Designing a minibinder against a bacteriophage 933W tail fibre protein

The target was the L0121 tail fibre C-terminal domain-containing protein of bacteriophage 933W.

Target sequence: MQSLTAQLRLGPADILESDENGIIPEQDRVITQVVILDTDKKLIQCVVRPLQILRADGTWENIGGMK

Starting binder sequence: SSESLVEEATRIADRGARRLGEALREGADPEEVLRAHEEAAEGIREADELMAEDGPEEARRFFRRARERNDRFRELLLELVREARRAQ

Here is the predicted structure of the unmutated complex.
Amino acid sequence: MQSLTAQLRLGPADILESDENGIIPEQDRVITQVVILDTDKKLIQCVVRPLQILRADGTWENIGGMK
Amino acid sequence: SSESLVEEATRIADRGARRLGEALREGADPEEVLRAHEEAAEGIREADELMAEDGPEEARRFFRRARERNDRFRELLLELVREARRAQ
Repeated sequence: MQSLTAQLRLGPADILESDENGIIPEQDRVITQVVILDTDKKLIQCVVRPLQILRADGTWENIGGMK
Repeated sequence: SSESLVEEATRIADRGARRLGEALREGADPEEVLRAHEEAAEGIREADELMAEDGPEEARRFFRRARERNDRFRELLLELVREARRAQ
């Protein structure tokens, strides 16, 4: 049985690269790493993960799908 | 020096982001997550400010958008903290 206090965790990692304008795709994800691949080519890579909440029924659900 | 400025901003941002990832590896309550996120957001804010003066436009835009994303997540976390407090 889970505590009455909500529990949060990070879900699986995904790797995103910025485009030529420095834009990363919009997602309900948290940045957990930032790496420069090539400053001359303006390539920044980040690792993102969804933030998940443990529901009362014992399942983990991505935050952002809530509203 | 603009290359080394981007490297410094990235290192600052990456450090906070990794600490957030490590803090949430095993699960945490919303208040612990909020504190870890505020530390990561502080790193992103510092990187954004460092870029604002002499950063290349693409890096400035990247860190500005990362800061905006963190602000939205902070609002979400505050709501979850309020909900958790009501449930107690």

Every structure and outcome below was predicted by computation, and none was confirmed by experiment.

The first design made the edits Glu58Gln/Arg65Lys in the binder's fourth helix. Glu58 had formed a salt bridge with target Lys42, and Arg65 had rested against target Ile23. This variant behaved as an improved binder in the prediction and became the current lead. Gln58 hydrogen-bonded to the backbone of target Asp19 and Lys42, while Lys65 kept the old contact. Binder Arg69 also gained bonds to the target backbone. The added hydrogen bonds may have outweighed the salt bridge, though neither edit was tested alone.

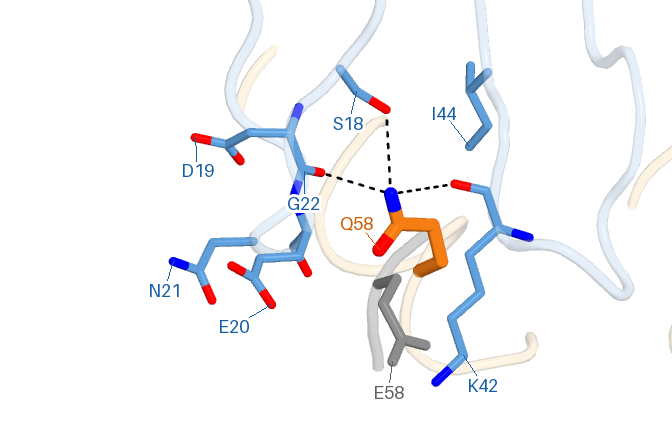
Glu58Gln, with the old side chain gray, the new one orange, and target residues including Asp19, Lys42 and Ile44 blue. Dashes in these pictures mark polar contacts in a single prediction; the text counts only contacts that most of the models share.

The second design carried Gly21Tyr/Phe73Arg. Gly21, in helix 2, had only grazed the target, whereas Phe73, in helix 4, had covered target Asp28, Arg29, Val30 and Leu51. Predicted affinity roughly matched that of the current lead, which was retained. Tyr21 reached target Thr32 and Arg49, and Arg73 touched target Val30 and bonded to the backbone of Arg29. These gains perhaps offset the loss of the ring's broader packing.

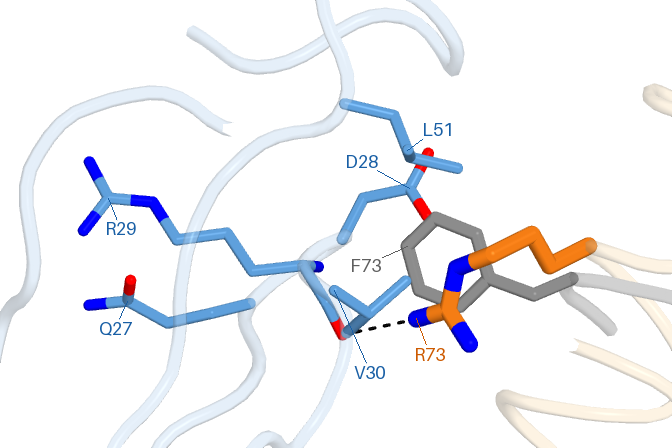
Phe73Arg beside target Asp28, Arg29, Val30 and Leu51.

Next came Ala17Arg/Phe63Arg. Ala17, in the loop after helix 1, had lain against target Ile31 and Thr32, and Phe63, in helix 4, against target Val34. According to the structural model, the pair greatly decreased binding. The binder could not be placed reliably, so its new contacts were unknown. A charged group was plausibly a poor substitute for a ring beside a nonpolar valine.

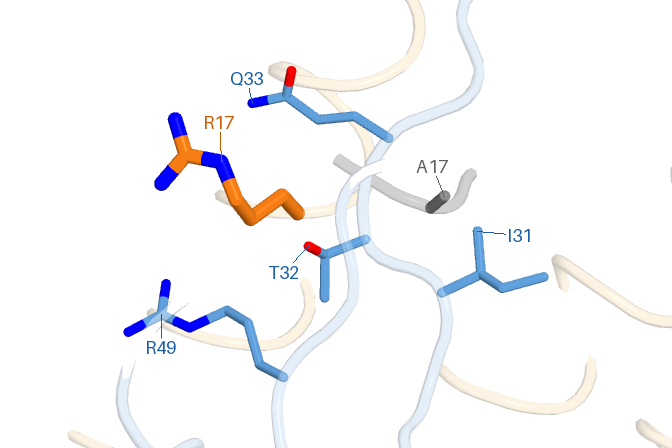
Ala17Arg, laid onto the earlier design's pose, near target Ile31, Thr32 and Gln33.

Phe73Leu/Leu76Tyr changed two helix 4 residues, the ring over target Asp28 to Val30 and the leucine against target Ile63. As a result, predicted affinity was lost relative to the current lead. Tyr76 added target Leu51 to its partners, but Leu73 reached only target Val30. Leucine, although hydrophobic, probably could not cover the surface that a flat ring did.

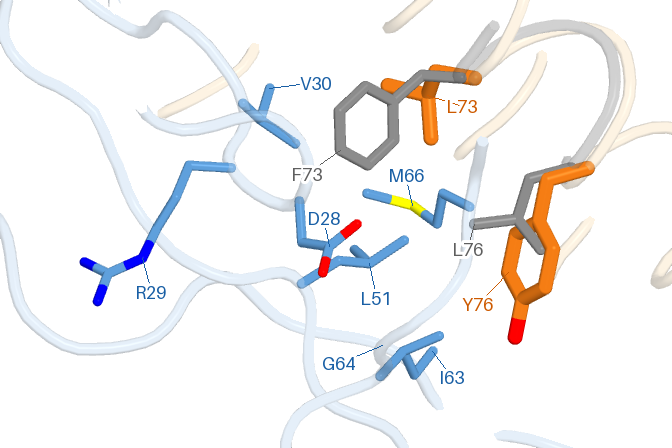
Phe73Leu/Leu76Tyr with target Val30, Leu51 and Ile63.

In Ala59Val/Ala66Asn, the replaced helix 4 alanines had just brushed target Ile44 and Ile31, respectively. Computationally, this binder bound unfavorably compared with the current lead. Neither larger side chain made a firmer contact, and binder Arg69 stopped packing against target Ile24 and Ile31. The added bulk may have disturbed that arginine while offering nothing in return.

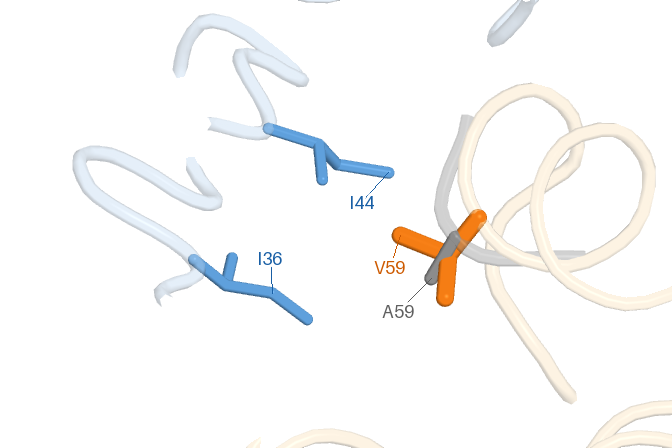
Ala59Val near target Ile36 and Ile44.

The sixth design, Lys65Trp/Leu76Phe, placed aromatic rings where helix 4 had met target Ile23 and Ile63. Scoring suggested poorer binding. Trp65 spread across target Ile23, Ile24 and Ile31, and Phe76 touched target Ile63 and Gly64. However, binder Arg69 lost its packing against Ile24 and Ile31 and a bond to the target backbone. Tryptophan may have competed for the same surface, so that its new contacts came at a neighbor's expense.

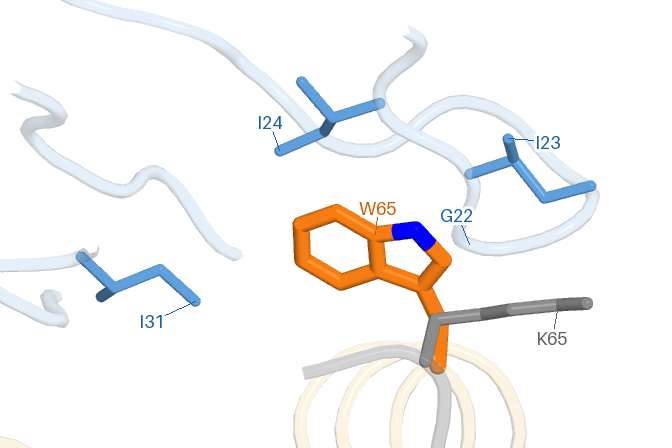
Lys65Trp beside target Ile23, Ile24 and Ile31.

Arg18His/Gly21Leu/Gln58Ser/Arg69Leu spanned helices 2 and 4. Arg18 had shared a backbone hydrogen bond with target Thr32, Gly21 had made little contact, and Gln58 had bonded to target Asp19 and Lys42. Arg69 had bonded to the backbone of target Ile24, Glu26 and Arg29. The variant was modelled as a compromised binder. Leu21 met target Leu10, but His18 lost its bond and Ser58 held only target Lys42. Leu69 preserved the nonpolar packing, yet its side chain could not donate hydrogen bonds. The loss of polar contacts was a likely cause.

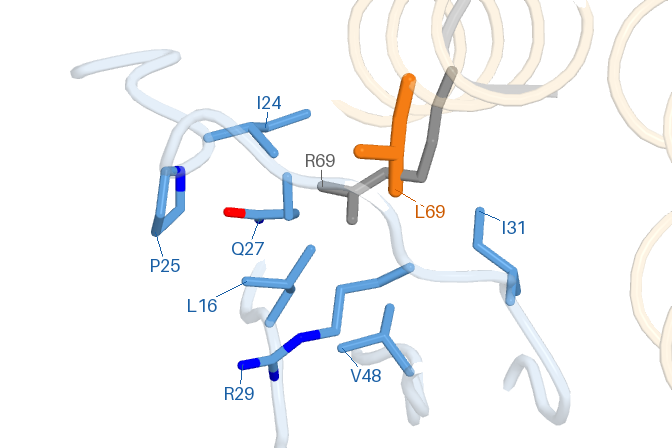
Arg69Leu among target Ile24, Gln27, Arg29 and Ile31.

Val6Ile/Phe63Ile altered a helix 1 contact with target Ile36 and the helix 4 contact with target Val34. Computed affinity decreased sharply relative to the current lead. Ile6 additionally reached target Lys42, but Ile63 no longer met Val34, and the bond between binder Arg18 and target Thr32 disappeared. Both designs lacking Phe63 had now fared very poorly, suggesting that its ring mattered.

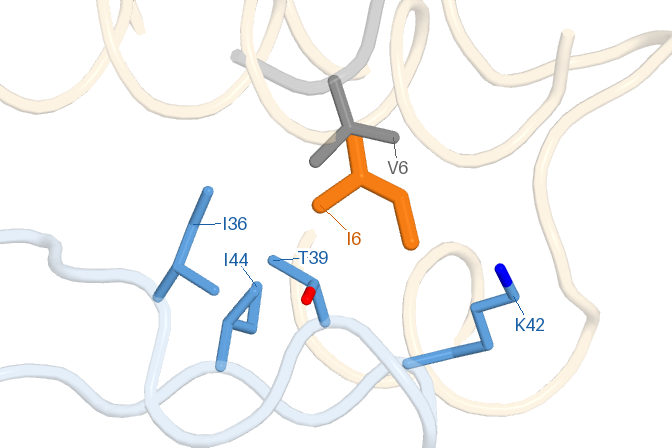
Val6Ile near target Ile36, Thr39 and Lys42.

The ninth design was Asp14Arg/Arg72Phe. Asp14, in helix 1, had bonded to the backbone of target Val34, and Arg72, in helix 4, to target Gln27. According to the structural model, the edits increased binding, and this design became the current lead. Arg14 bonded through its backbone to target Gln33 and through its side chain to the backbone of target Val35. Binder Ala13 gained a backbone-to-backbone bond with target Val34, while binder Val6 and Thr10 lost packing. Phe72 lay against target Gly64. Closer pairing with the target strand may have driven the gain, although the edits were not separated.

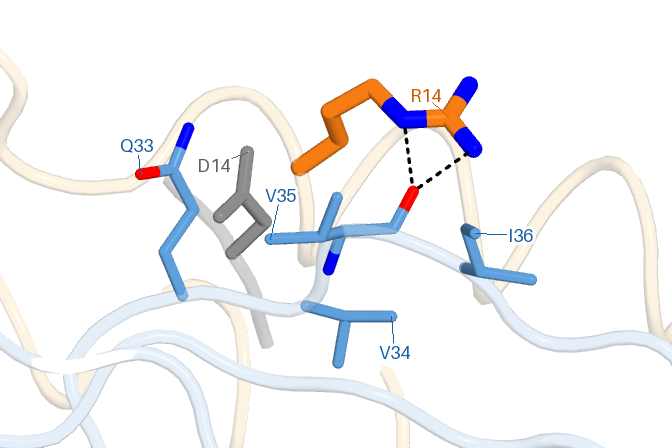
Asp14Arg alongside target Gln33, Val34, Val35 and Ile36.

Arg69Tyr/Asn70Phe replaced adjacent helix 4 residues that had bonded to the target backbone, the arginine at Ile24, Glu26 and Arg29 and the asparagine at Ile31. With these edits, a great deal of predicted affinity was lost. No dependable arrangement of the complex emerged. Bulky rings presumably could not reproduce that network of hydrogen bonds.

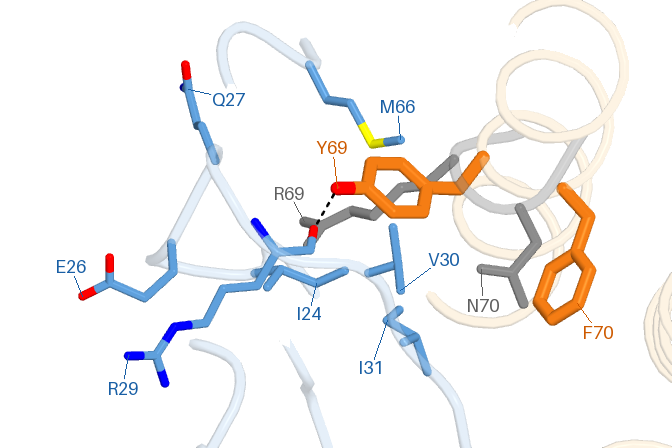
Arg69Tyr/Asn70Phe with target Ile24, Glu26, Arg29 and Ile31.

The next design combined Glu26Ala/Asp29Leu/Arg61His/Leu77Lys. The binder's loop residues Glu26 and Asp29 had only skirted the target. In helix 4, Arg61 had bonded to the backbone of target Asn21, and Leu77 had touched target Leu51. Computationally, it bound less favorably than the current lead. The binder sat differently, and none of the new residues kept a stable contact. Losing the arginine's bond or putting a charge beside Leu51 might have prompted the shift.

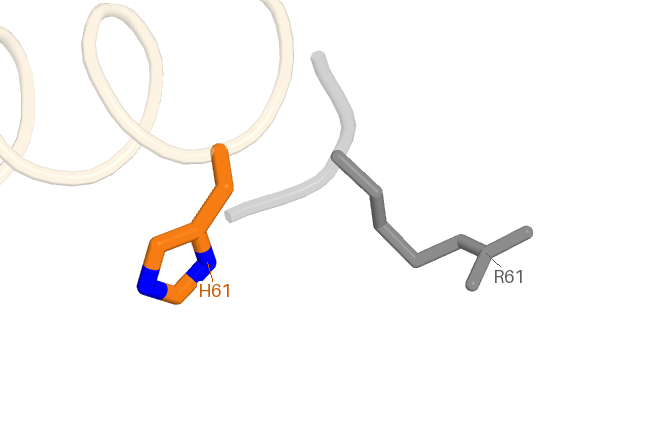
Arg61His, with the old binder laid onto the new pose and no target residue near enough to draw.

Phe73Val/Leu80Ile again edited helix 4, where Phe73 had spanned target Asp28 to Val30, Leu51 and Gly64, and Leu80 had touched target Leu8. Scoring suggested far poorer binding. Val73 retained only target Val30, and Ile80 switched to target Ile63. Binder Ala13 and Arg14 also lost their bonds to the target strand, so reduced packing on helix 4 may have unsettled distant parts of the interface.

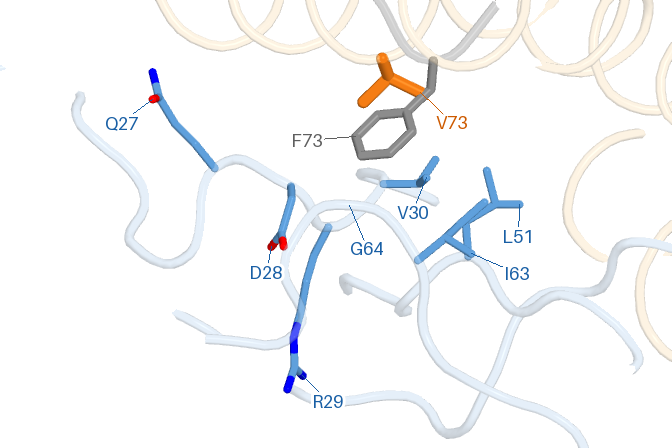
Phe73Val facing target Asp28, Arg29, Val30, Leu51 and Gly64.

In Gly21Ala/Gln58Phe, the helix 2 glycine had lacked a steady partner, while the helix 4 glutamine had leaned on target Lys42 and Ile44. The variant behaved in the prediction as roughly equivalent to the current lead and was not carried forward. Ala21 grazed target Arg49, and Phe58 extended to target Asn21, Gly22, Leu37 and Thr39. The contacts did not explain why this wider packing brought no gain.

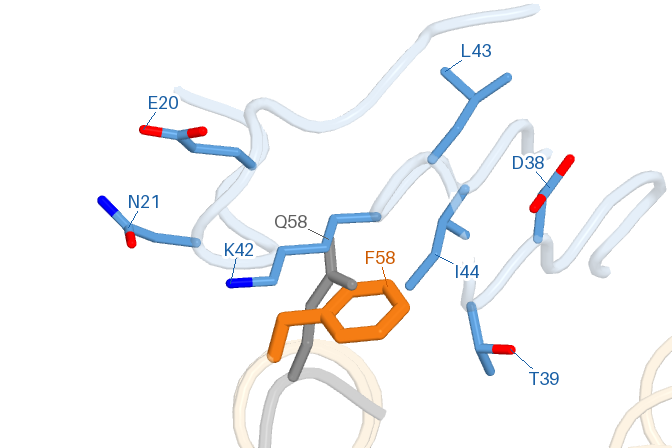
Gln58Phe among target Asn21, Thr39, Lys42 and Ile44.

Ala28Val/Ala40Leu/Ala59Thr/Phe73Ile followed. Ala28, in a loop, had shared a backbone bond with target Leu8, and Ala40, in helix 3, had touched target Thr32. Ala59 had made marginal contact, and Phe73 had covered the patch around target Val30. Predicted affinity fell far below that of the current lead. Val28 kept the backbone bond, but Leu40 lost Thr32, Thr59 stayed marginal, and Ile73 reached only Val30. As with valine at position 73, bonds from helix 1 vanished too, consistent with the ring helping to seat the whole binder.

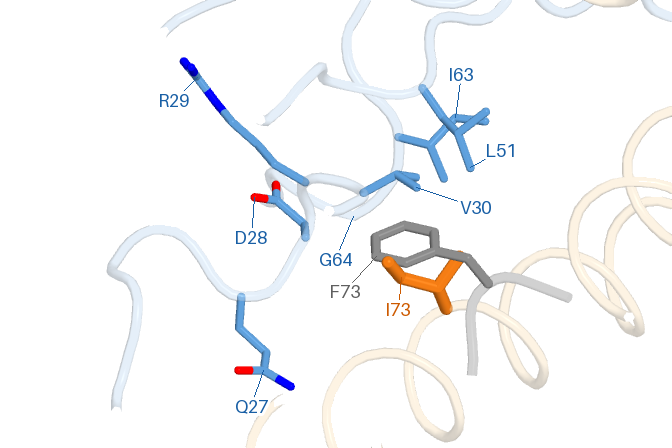
Phe73Ile beside target Asp28, Arg29, Val30 and Leu51.

The fifteenth design was Ala17Lys/Arg25Ser/Gln58Glu/Phe72Arg. Ala17 by now had no lasting contact, and Arg25, in helix 2, had scarcely reached target Arg9. Gln58 had touched target Lys42 and Ile44, and Phe72 target Gly64. The structural model indicated increased binding, making this the current lead. The backbone of Ser25 bonded to target Arg9, Glu58 met target Thr39, Arg72 grazed target Gln27, and Lys17 remained free. Binder Ile44 and Phe62 gained packing against target Ile31 and Leu37, respectively. Removing a positive charge near Arg9 may have helped, but no single edit could be credited.

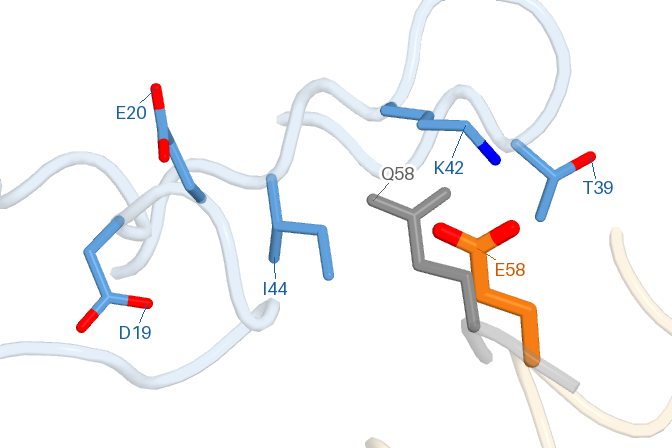
Gln58Glu near target Thr39, Lys42 and Ile44.

Ala13Pro/Arg14Lys/Arg18Gln/Phe62Val changed the helix 1 pair bonded to target Gln33 through Val35, a peripheral helix 2 arginine, and a helix 4 ring against target Val34, Leu37, Ile44 and Cys46. As a result, much predicted affinity was lost. Pro13 merely touched target Gln33, Lys14 and Gln18 found no steady partner, and Val62 kept only target Val34 and Ile44. Proline lacks a backbone amide hydrogen and distorts helices, so it may have broken the strand contacts while valine thinned the packing.

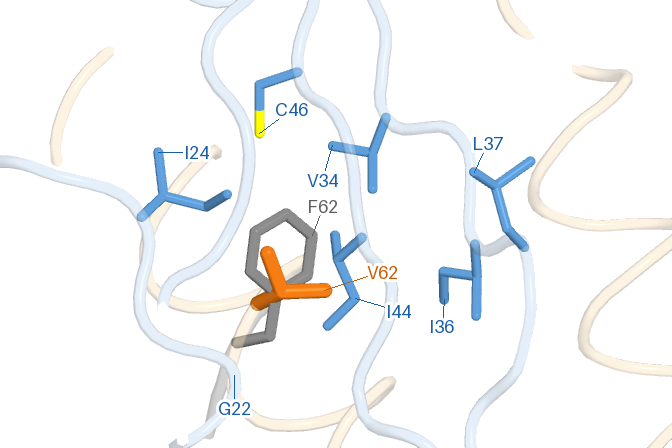
Phe62Val with target Val34, Leu37, Ile44 and Cys46.

In Gly16Asn/Glu26Val/Phe63Tyr/Leu76Gln, the two loop residues had lightly touched target Gln33 and Trp60, respectively. Phe63 had rested on target Val34 and Leu37, and Leu76 on target Ile63. Scoring suggested much poorer binding. Neither new loop residue held a contact, Tyr63 lost Leu37, and Gln76 left Ile63 for target Gly64 and a bond to the backbone of Gly65. Binder Ala13 and Arg14 again lost bonds. Polar groups probably suited these hydrophobic patches badly.

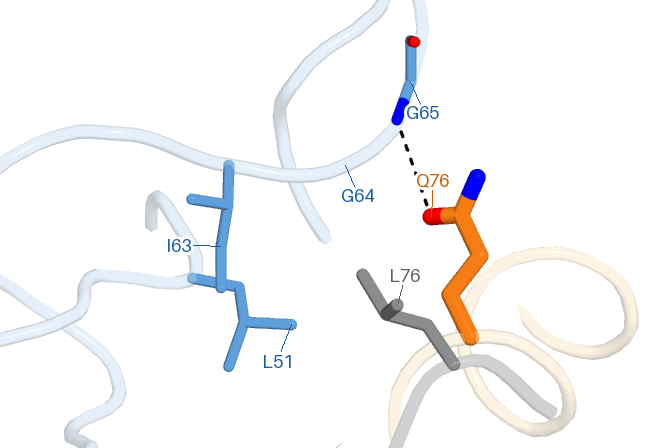
Leu76Gln near target Leu51, Ile63, Gly64 and Gly65.

The best design overall was the fifteenth, predicted to bind far better than the start. It retained Asp14Arg/Ala17Lys/Arg25Ser/Arg65Lys, since positions 58 and 72 had returned to their original residues.

Final binder sequence: SSESLVEEATRIARRGKRRLGEALSEGADPEEVLRAHEEAAEGIREADELMAEDGPEEARRFFRKARERNDRFRELLLELVREARRAQ

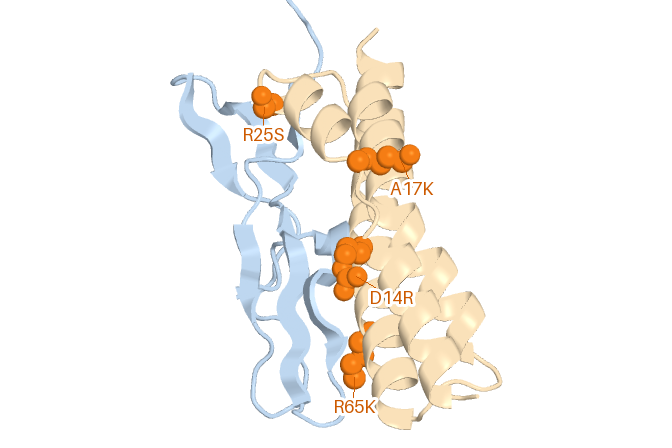
The whole final complex, with the target pale blue, the binder pale orange, and side chains differing from the start as orange spheres.

The predictions favored a binder that combined hydrophobic packing with hydrogen bonds to the target's exposed backbone, although the grouped edits left each residue's role an inference. Helix 4 carried most of the interface. There the preferred residues were phenylalanines at 62 and 63 against target Val34 and Leu37, phenylalanine at 73 around target Val30, and leucines at 76, 77 and 80 against target Ile63, Leu51 and Leu8. Binder Arg69 and Asn70 supplied side-chain hydrogen bonds to the target backbone. Elsewhere, binder Ala13 and Arg14 held the target strand from Gln33 to Val35, and the backbones of binder Ser25 and Ala28 held target Arg9 and Leu8.

Binder positions 21, 58 and 72 accepted quite different side chains. The predictions disfavored designs that put smaller aliphatic residues in place of the interface phenylalanines, replaced or crowded Arg69, placed proline at 13, or brought polar groups to 63, 76 or 77. Arginine at 73 was tolerated alongside Tyr21, but larger side chains and extra contacts did not by themselves ensure better predicted binding.